# Reviewing a nanobody against a bacterial DUF4258 domain-containing protein

The starting design is a 117-residue nanobody (VHH) with no reliably predicted placement on its target, a bacterial DUF4258 domain-containing protein. Every structure and binding outcome here is computed rather than measured.

Target sequence, possibly one domain of the protein: MKTTGYFENQVLPKRSYLKRDWCERVRKNPETRAVQENGRISFWGWVPEFAEAGPQFKGRGRYLRVITEPDGETIHNAYPDRDYAKERGNE

Starting binder: QWQLVESGGGLVQAGGSLRLSCTASGFTFSSYDMGWYRQTAGNEREWVAFIYKNGSAYYADSVKGRFTISRDNAKNTVYLQMNSLKPEDTAVYYCAAADPESYDLSWGQGTPVTVSS

Computed backbone of the complex, before any changes:
């Protein structure tokens, strides 16, 4: 699993609930994939484990957005994406 | 100038009570779910109690029936009433605010609680 310094030093410490294997699973098997204007690539997928990742998740899974560098492999950012969930009628 | 400031910690004998307070500034308090966590040396922070912006409260099994979380949106304050304290409740207690969009937790500085037998 390749990661940027930003992911290691900013994203993971800020979002301690994230698991590396969730990010890699979504990258490998996304529900949706899109190339951003800056060339980075977004991957979305459902992560049921959010239901047990902390009380703020209200016992529910969440859609995780994983963003890679243009190579599609080097993970740069990841977060639960409420806007994507709303488009799917899930919150 | 985001801030969470805890107070109310101290030394108390087993069976005693303490009330912790956490005052927030620099954000719209009523839009945030709030919580209390605690940490002992060498361990990860563990969730203790959580109160949603709608007032619904949830507790870890180890504190159910003894601790009560509440909030006062007019004072930007969340409280933890801790009753029937046990030596096992000894920890540094942290206030947390959950961002409604990112679910990221922001932390206060912590307030130490020591429960002696």
């Amino acid at each position: 699993m390749k990661t940027t310094g930003y992911f290691e030093n900013q994203v993971l410490p800020k979002r301690s609930y994230l698991k590396r294997d969730w990010c890699e699973r979504v990258r490998k098997n996304p529900e949706t994939r899109a190339v951003q204007e800056n060339g980075r690539i977004s991957f979305w997928g459902w992560v049921p484990e959010f239901a047990e990742a902390g009380p703020q998740f209200k016992g529910r899974g969440r859609y995780l957005r994983v963003i890679t560098e243009p190579d599609g492999e080097t993970i740069h950012n990841a977060y639960p994406d409420r806007d994507y969930a709303k488009e799917r009628g899930n919150e | 100038q985001w801030q969470l400031v805890e107070s109310g910690g101290g030394l108390v004998q087993a069976g005693g009570s303490l009330r912790l307070s956490c005052t927030a500034s620099g954000f719209t308090f009523s839009s945030y779910d709030m919580g209390w966590y605690r940490q002992t040396a060498g361990n990860e922070r563990e969730w203790v109690a959580f109160i949603y912006k709608n007032g619904s409260a949830y507790y870890a099994d180890s504190v159910k029936g003894r601790f009560t979380i509440s909030r006062d949106n007019a004072k930007n304050t969340v409280y933890l009433q801790m009753n029937s304290l046990k030596p096992e409740d000894t920890a540094v207690y942290y206030c947390a605010a959950a961002d409604p969009e990112s679910y990221d937790l922001s932390w206060g500085q912590g307030t130490p609680v020591t429960v002696s037998s």

Numbering runs sequentially along each chain and follows no antibody scheme. Each round mutates the running best, initially the starting design, and is compared with it.

## Round 1: Y103R

Where Y103R is made, the binder's predicted affinity slips. The mutation replaces an aromatic ring in CDR3, the third binding loop, with a flexible, positively charged side chain. Neither version settles into a dependable pose, so no particular contact explains the loss. The binder keeps Tyr103.

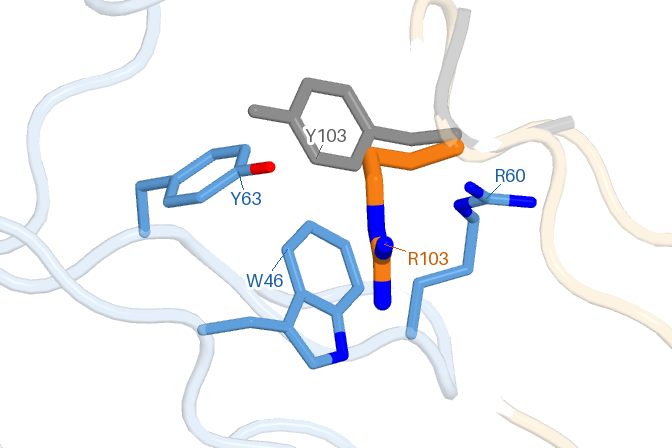
Y103R with the old binder laid onto the new pose, showing the old side chain in gray, the new one in orange and target Trp46, Arg60 and Tyr63 in blue. Throughout, dashed lines are the polar contacts of just the one model drawn; a bond that most other predictions lack is treated as absent in the text.

## Round 2: S102D

Here's what S102D does to this binder: it lowers predicted affinity. A small hydroxyl side chain in CDR3 becomes a carboxylate, which is generally costlier to remove from water. With the placement uncertain before and after, the cause remains open, and Ser102 stays.

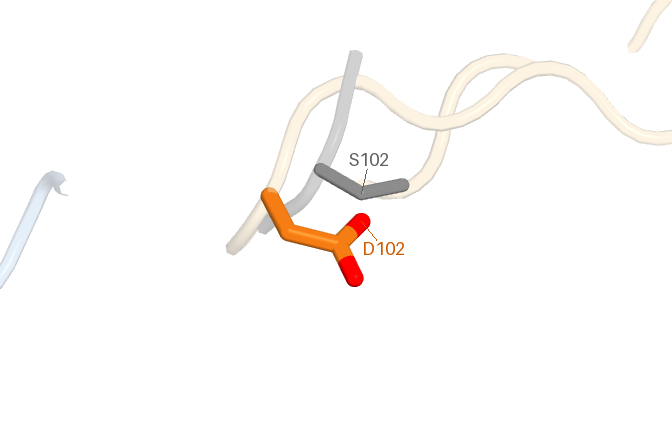
S102D in close-up, with no target residue near enough to be drawn.

## Round 3: D33L

The D33L variant is predicted to bind less strongly than the running best. This CDR1 mutation exchanges a negative charge for a hydrophobic side chain of similar shape. There is no trustworthy interface to interpret for either residue, and the binder retains Asp33.

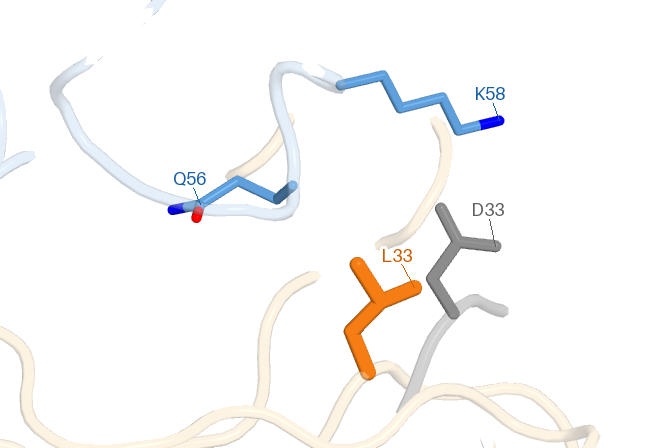
D33L with target Gln56 and Lys58.

## Round 4: D33Y/P100E/S102V

The thing to know about D33Y/P100E/S102V is that it weakens the modelled interaction with the target. CDR1 gains an aromatic ring, while CDR3 trades a rigid proline for an acid and a serine for a branched hydrophobic residue. The pose is still unresolved and the mutations cannot be judged separately. The starting design remains the running best.

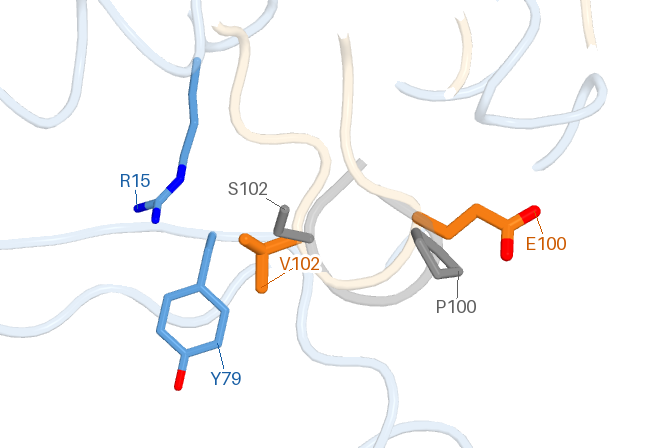
S102V and P100E with target Arg15 and Tyr79.

## Round 5: L105E

If you make L105E in this binder, predicted binding goes up sharply. With Leu105 in CDR3 the binder has no settled position, whereas with Glu105 it takes up a well-defined one. The Glu105 backbone hydrogen-bonds to the backbone of target Lys14. The residue also lies against target Lys14, Arg15, Ser16 and Tyr17, where a helix gives way to a loop, and hydrogen-bonds to both the backbone and side chain of Ser16.

A leucine side chain cannot form hydrogen bonds, so a reasonable inference is that glutamate helps fix CDR3 against this polar stretch. L105E is carried forward.

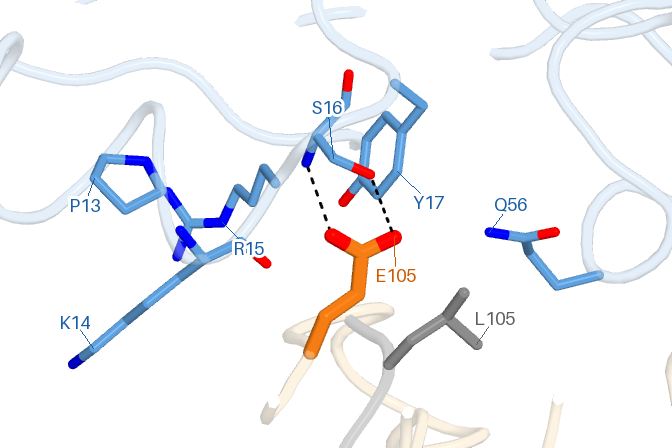
L105E with target Pro13 through Tyr17 and Gln56.

## Round 6: F50Y/P100E/D104G

Swapping in F50Y/P100E/D104G is predicted to leave the nanobody a much weaker binder. In the running best, Phe50 of CDR2 rests on target Pro55 and Gln56. In CDR3, the Pro100 backbone hydrogen-bonds to target Arg82, and Asp104 forms a salt bridge with target Arg15.

The variant loses its defined pose. Removing a proline and adding a glycine could loosen CDR3 just as the salt bridge is taken away, but no single mutation can be blamed. The set is dropped.

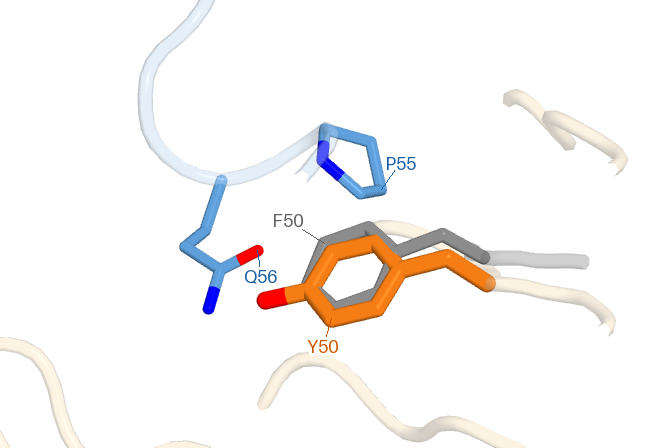
F50Y with target Pro55 and Gln56.

## Round 7: Y52L/E105P

Where Y52L/E105P is made, computed affinity falls steeply. Beforehand, Tyr52 of CDR2 hydrogen-bonds to the backbone of target Pro55 and leans on target Lys58, while Glu105 holds the target's Lys14 to Tyr17 stretch. Afterwards the binder cannot be placed reliably.

Leucine lacks the tyrosine hydroxyl, and proline has neither a backbone NH nor a polar side chain, so either mutation could remove hydrogen bonds. This round does not separate them, and neither is kept.

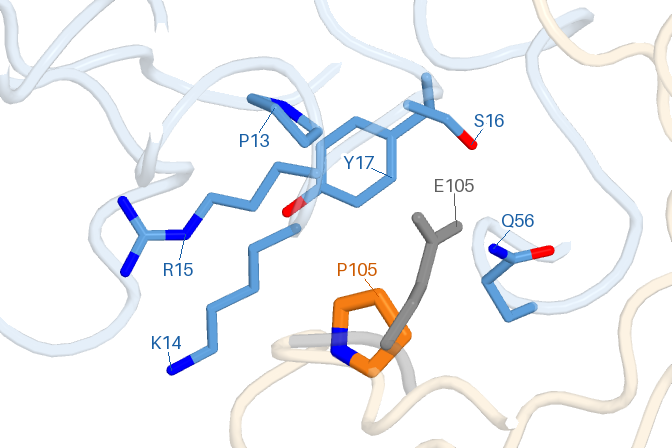
E105P with target Pro13 through Tyr17 and Gln56.

## Round 8: Y58F/E101K/E105Q

Here's what Y58F/E101K/E105Q does: it keeps predicted affinity about the same. In CDR2, Phe58 reaches target Pro55, where Tyr58 has no lasting contact. In CDR3, Lys101 only grazes target Arg82, giving up the salt bridge made by Glu101, and the Pro100 backbone bond to that arginine also goes.

Gln105 preserves glutamate's hydrogen bonds to target Lys14 and Ser16 with less packing, and binder Trp107 gains a hydrogen bond to the backbone of target Pro13. The pose therefore seems not to need a negative charge at 101 or 105, although gains and losses may be cancelling. The running best is unchanged.

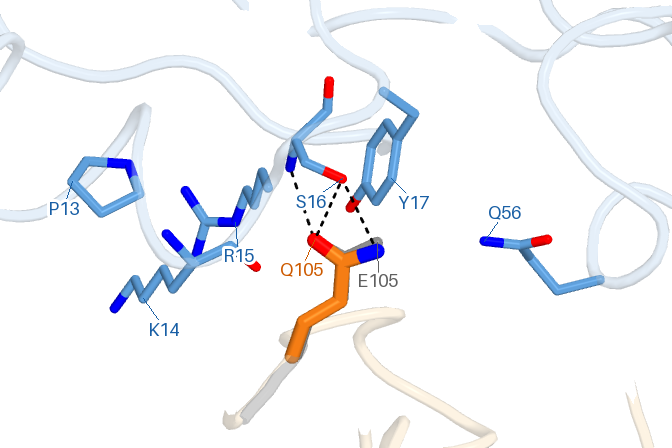
E105Q with target Pro13 through Tyr17 and Gln56.

## Round 9: Y103I/D104E

The Y103I/D104E variant is expected to bind far less strongly than the running best. Binder Tyr103 normally sits against target Tyr17, Gln56, Phe57, Pro80 and Arg82, with a hydrogen bond from its backbone to Tyr17. It thus ties together distant parts of the target chain, while neighbouring Asp104 pairs with target Arg15.

No dependable pose survives the mutations. Isoleucine may cover that surface poorly, and the longer glutamate may misplace the charge, but their shares are unknown. Tyr103 and Asp104 stay.

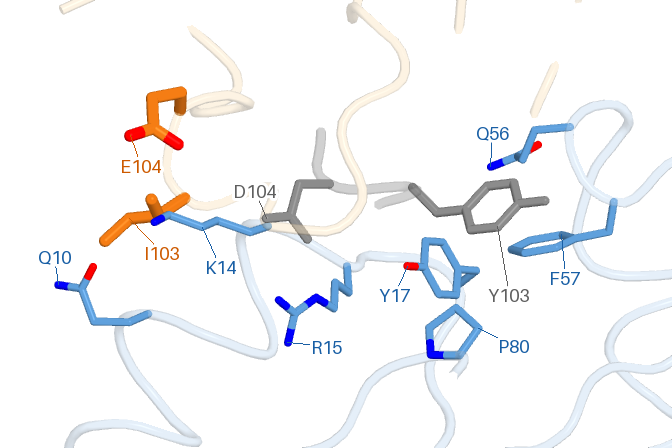
Y103I/D104E laid onto the earlier design's pose, with target residues including Lys14, Arg15, Tyr17, Gln56, Phe57 and Pro80.

## Round 10: E105H

The thing to know about E105H is that it greatly weakens the predicted interaction. The pose in which Glu105 bonds to target Lys14 and Ser16 gives way to an uncertain placement, and here one mutation is responsible. Histidine can form hydrogen bonds, but its rigid ring may not fit where the flexible glutamate and glutamine do. Glu105 is retained.

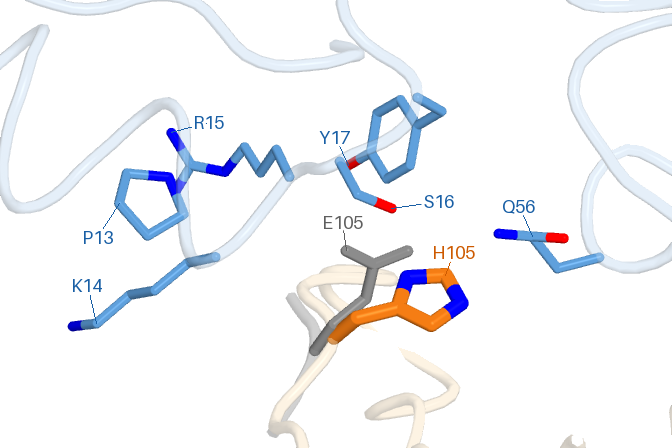
E105H laid onto the earlier design's pose, with target Pro13 through Tyr17 and Gln56.

## Round 11: A98V/E101R

If you make A98V/E101R, modelled binding goes up. Ala98 in CDR3 has no consistent target contact, whereas the larger Val98 just brushes target Gln56. Arg101 gives up the Glu101 salt bridge and makes only glancing contact with target Arg82.

These contacts do not readily explain the gain. Valine might fill space or steady the loop, but neither mutation is tested alone. Both are carried forward.

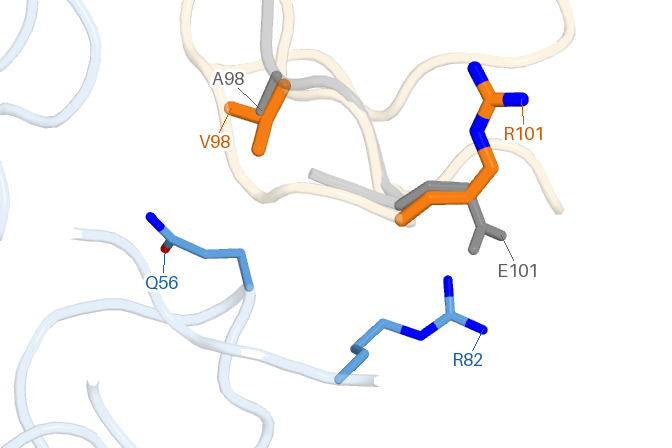
A98V/E101R with target Gln56 and Arg82.

## Round 12: F50Y/Y52L/D104Q

Swapping in F50Y/Y52L/D104Q is predicted to leave the nanobody about as good a binder. Tyr50 covers target Pro55 and Gln56 as Phe50 does, while Leu52 loses the tyrosine's hold on Pro55 and Lys58. Asp104 forms salt bridges with target Lys14 and Arg15 in the running best, but Gln104 merely rests against Lys14.

New contacts may compensate: binder Tyr58 meets target Pro55, and the Ser102 backbone hydrogen-bonds to target Arg15. The tolerance of Y52L here points toward proline as the problem in round 7, though the backgrounds differ. The running best stands.

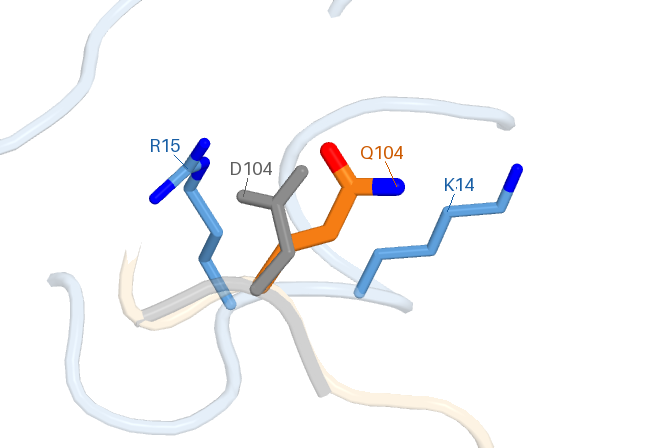
D104Q with target Lys14 and Arg15.

## Round 13: F50Y/A57T/Y58V

Where F50Y/A57T/Y58V is made, predicted affinity climbs. All three mutations lie in CDR2. Tyr50 keeps the phenylalanine's contacts with target Pro55 and Gln56, and binder position 57 makes no steady contact as either alanine or threonine.

Val58 settles against target Pro55, which Tyr58 does not consistently reach in the running best. A compact hydrophobic side chain suits the nonpolar proline ring and may contribute, but the credit belongs to the set. All three are carried forward.

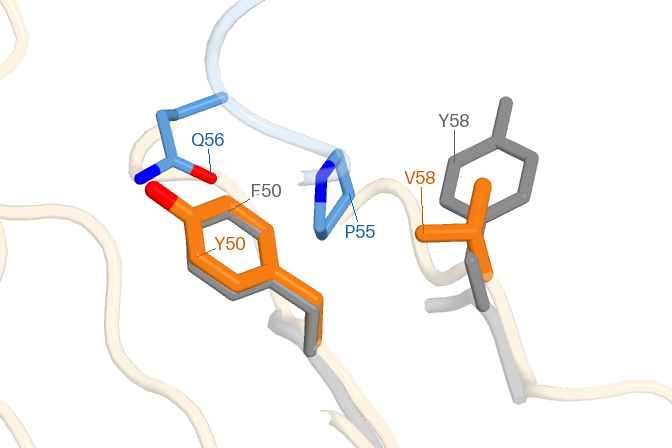
F50Y and Y58V with target Pro55 and Gln56.

## Round 14: P100Y/Y103D

Here's what P100Y/Y103D does: it lowers computed affinity. Tyr100 preserves the backbone hydrogen bond to target Arg82, and the backbone of binder Arg101 now bonds there too. Asp103 keeps the backbone bond to target Tyr17 and still touches Tyr17, Phe57 and Pro80. It gains a salt bridge with target Arg82, but loses the tyrosine's packing against Gln56 and Arg82 and its hydrogen bond to Arg62.

The new polar contacts may be a poor trade for the ring, although losing proline's rigidity could also matter. Neither mutation is kept.

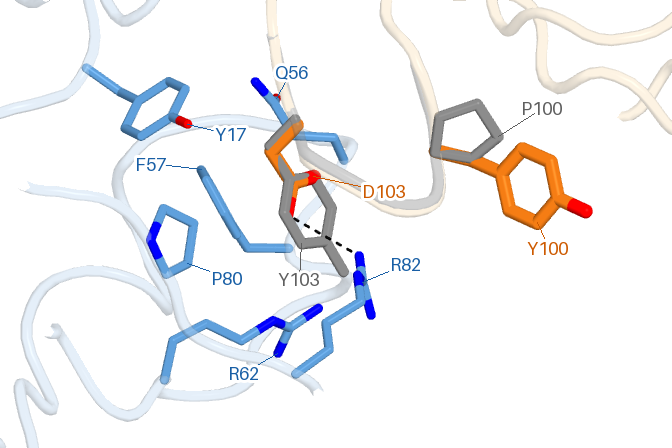
P100Y/Y103D with target Tyr17, Gln56, Phe57, Arg62, Pro80 and Arg82.

## Round 15: E105Q

The E105Q variant is predicted to bind about as strongly as the running best. Gln105 retains the hydrogen bonds to target Lys14 and Ser16 and still lies against Lys14 and Tyr17, though it no longer packs against Arg15 or Ser16. Binder Trp107 again bonds to the backbone of target Pro13. Made alone, the mutation indicates that the charge at 105 is dispensable in this background. Glu105 stays.

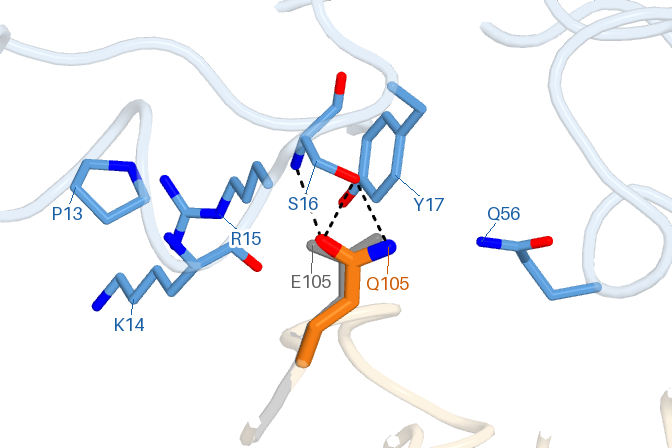
E105Q with target Pro13 through Tyr17 and Gln56.

## Round 16: E105I

The thing to know about E105I is that it leaves the predicted binding strength essentially alone. Ile105 keeps the backbone bond to target Lys14 and the packing against Tyr17, but loses glutamate's other contacts, including the hydrogen bonds to Ser16. Binder Pro100 loses its bond to target Arg82 and Asp104 its salt bridge with target Lys14, while Trp107 gains the bond to target Pro13.

This qualifies round 5, because a polar side chain at 105 is not always needed. The mutations adopted since may support the pose enough, or isoleucine's branching may suit the backbone better than leucine's. E105I is not carried forward.

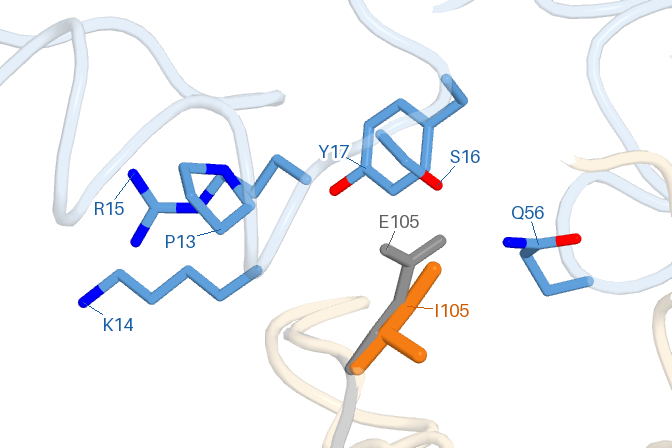
E105I with target Pro13 through Tyr17 and Gln56.

## The design and its interface

The overall best is the round 13 design, F50Y/A57T/Y58V/A98V/E101R/L105E relative to the start. It has a confidently modelled interface and is predicted to bind far better than the starting design.

Final binder: QWQLVESGGGLVQAGGSLRLSCTASGFTFSSYDMGWYRQTAGNEREWVAYIYKNGSTVYADSVKGRFTISRDNAKNTVYLQMNSLKPEDTAVYYCAAVDPRSYDESWGQGTPVTVSS

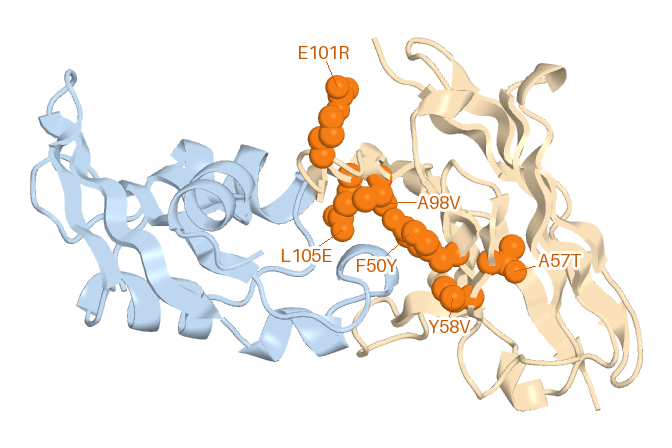
The whole final complex, with the target in pale blue, the binder in pale orange and the side chains that differ from the start as orange spheres.

## What this target wants from a binder

The predictions favor a CDR3 that runs along target Lys14 to Tyr17, with binder position 105 bonded backbone to backbone with Lys14. Glutamate is the best-supported choice there and adds hydrogen bonds to target Ser16, while glutamine and isoleucine match it in the final background. Tyrosine is favored at 103, where it spans target Tyr17, Gln56, Phe57, Pro80 and Arg82. Binder Asp104 complements target Lys14 and Arg15, although glutamine is tolerated in one combination. Pro100 presents its backbone to target Arg82, and a salt bridge from position 101 appears unnecessary.

They also favor aromatic and compact hydrophobic side chains around the target's helical Pro55 and Gln56, supplied by binder Trp47, Tyr50, Tyr52, Val58 and Val98. Framework Glu44 adds a salt bridge with target Lys19, but neither it nor Trp47 is tested by mutation.

The predictions argue against histidine at 105 and, at least in the starting background, against Leu105, Arg103, Asp102 and Leu33. Proline at 105, glycine or glutamate at 104, isoleucine or aspartate at 103, and replacements for Pro100 also merit caution, though each fares poorly only in combination with other mutations.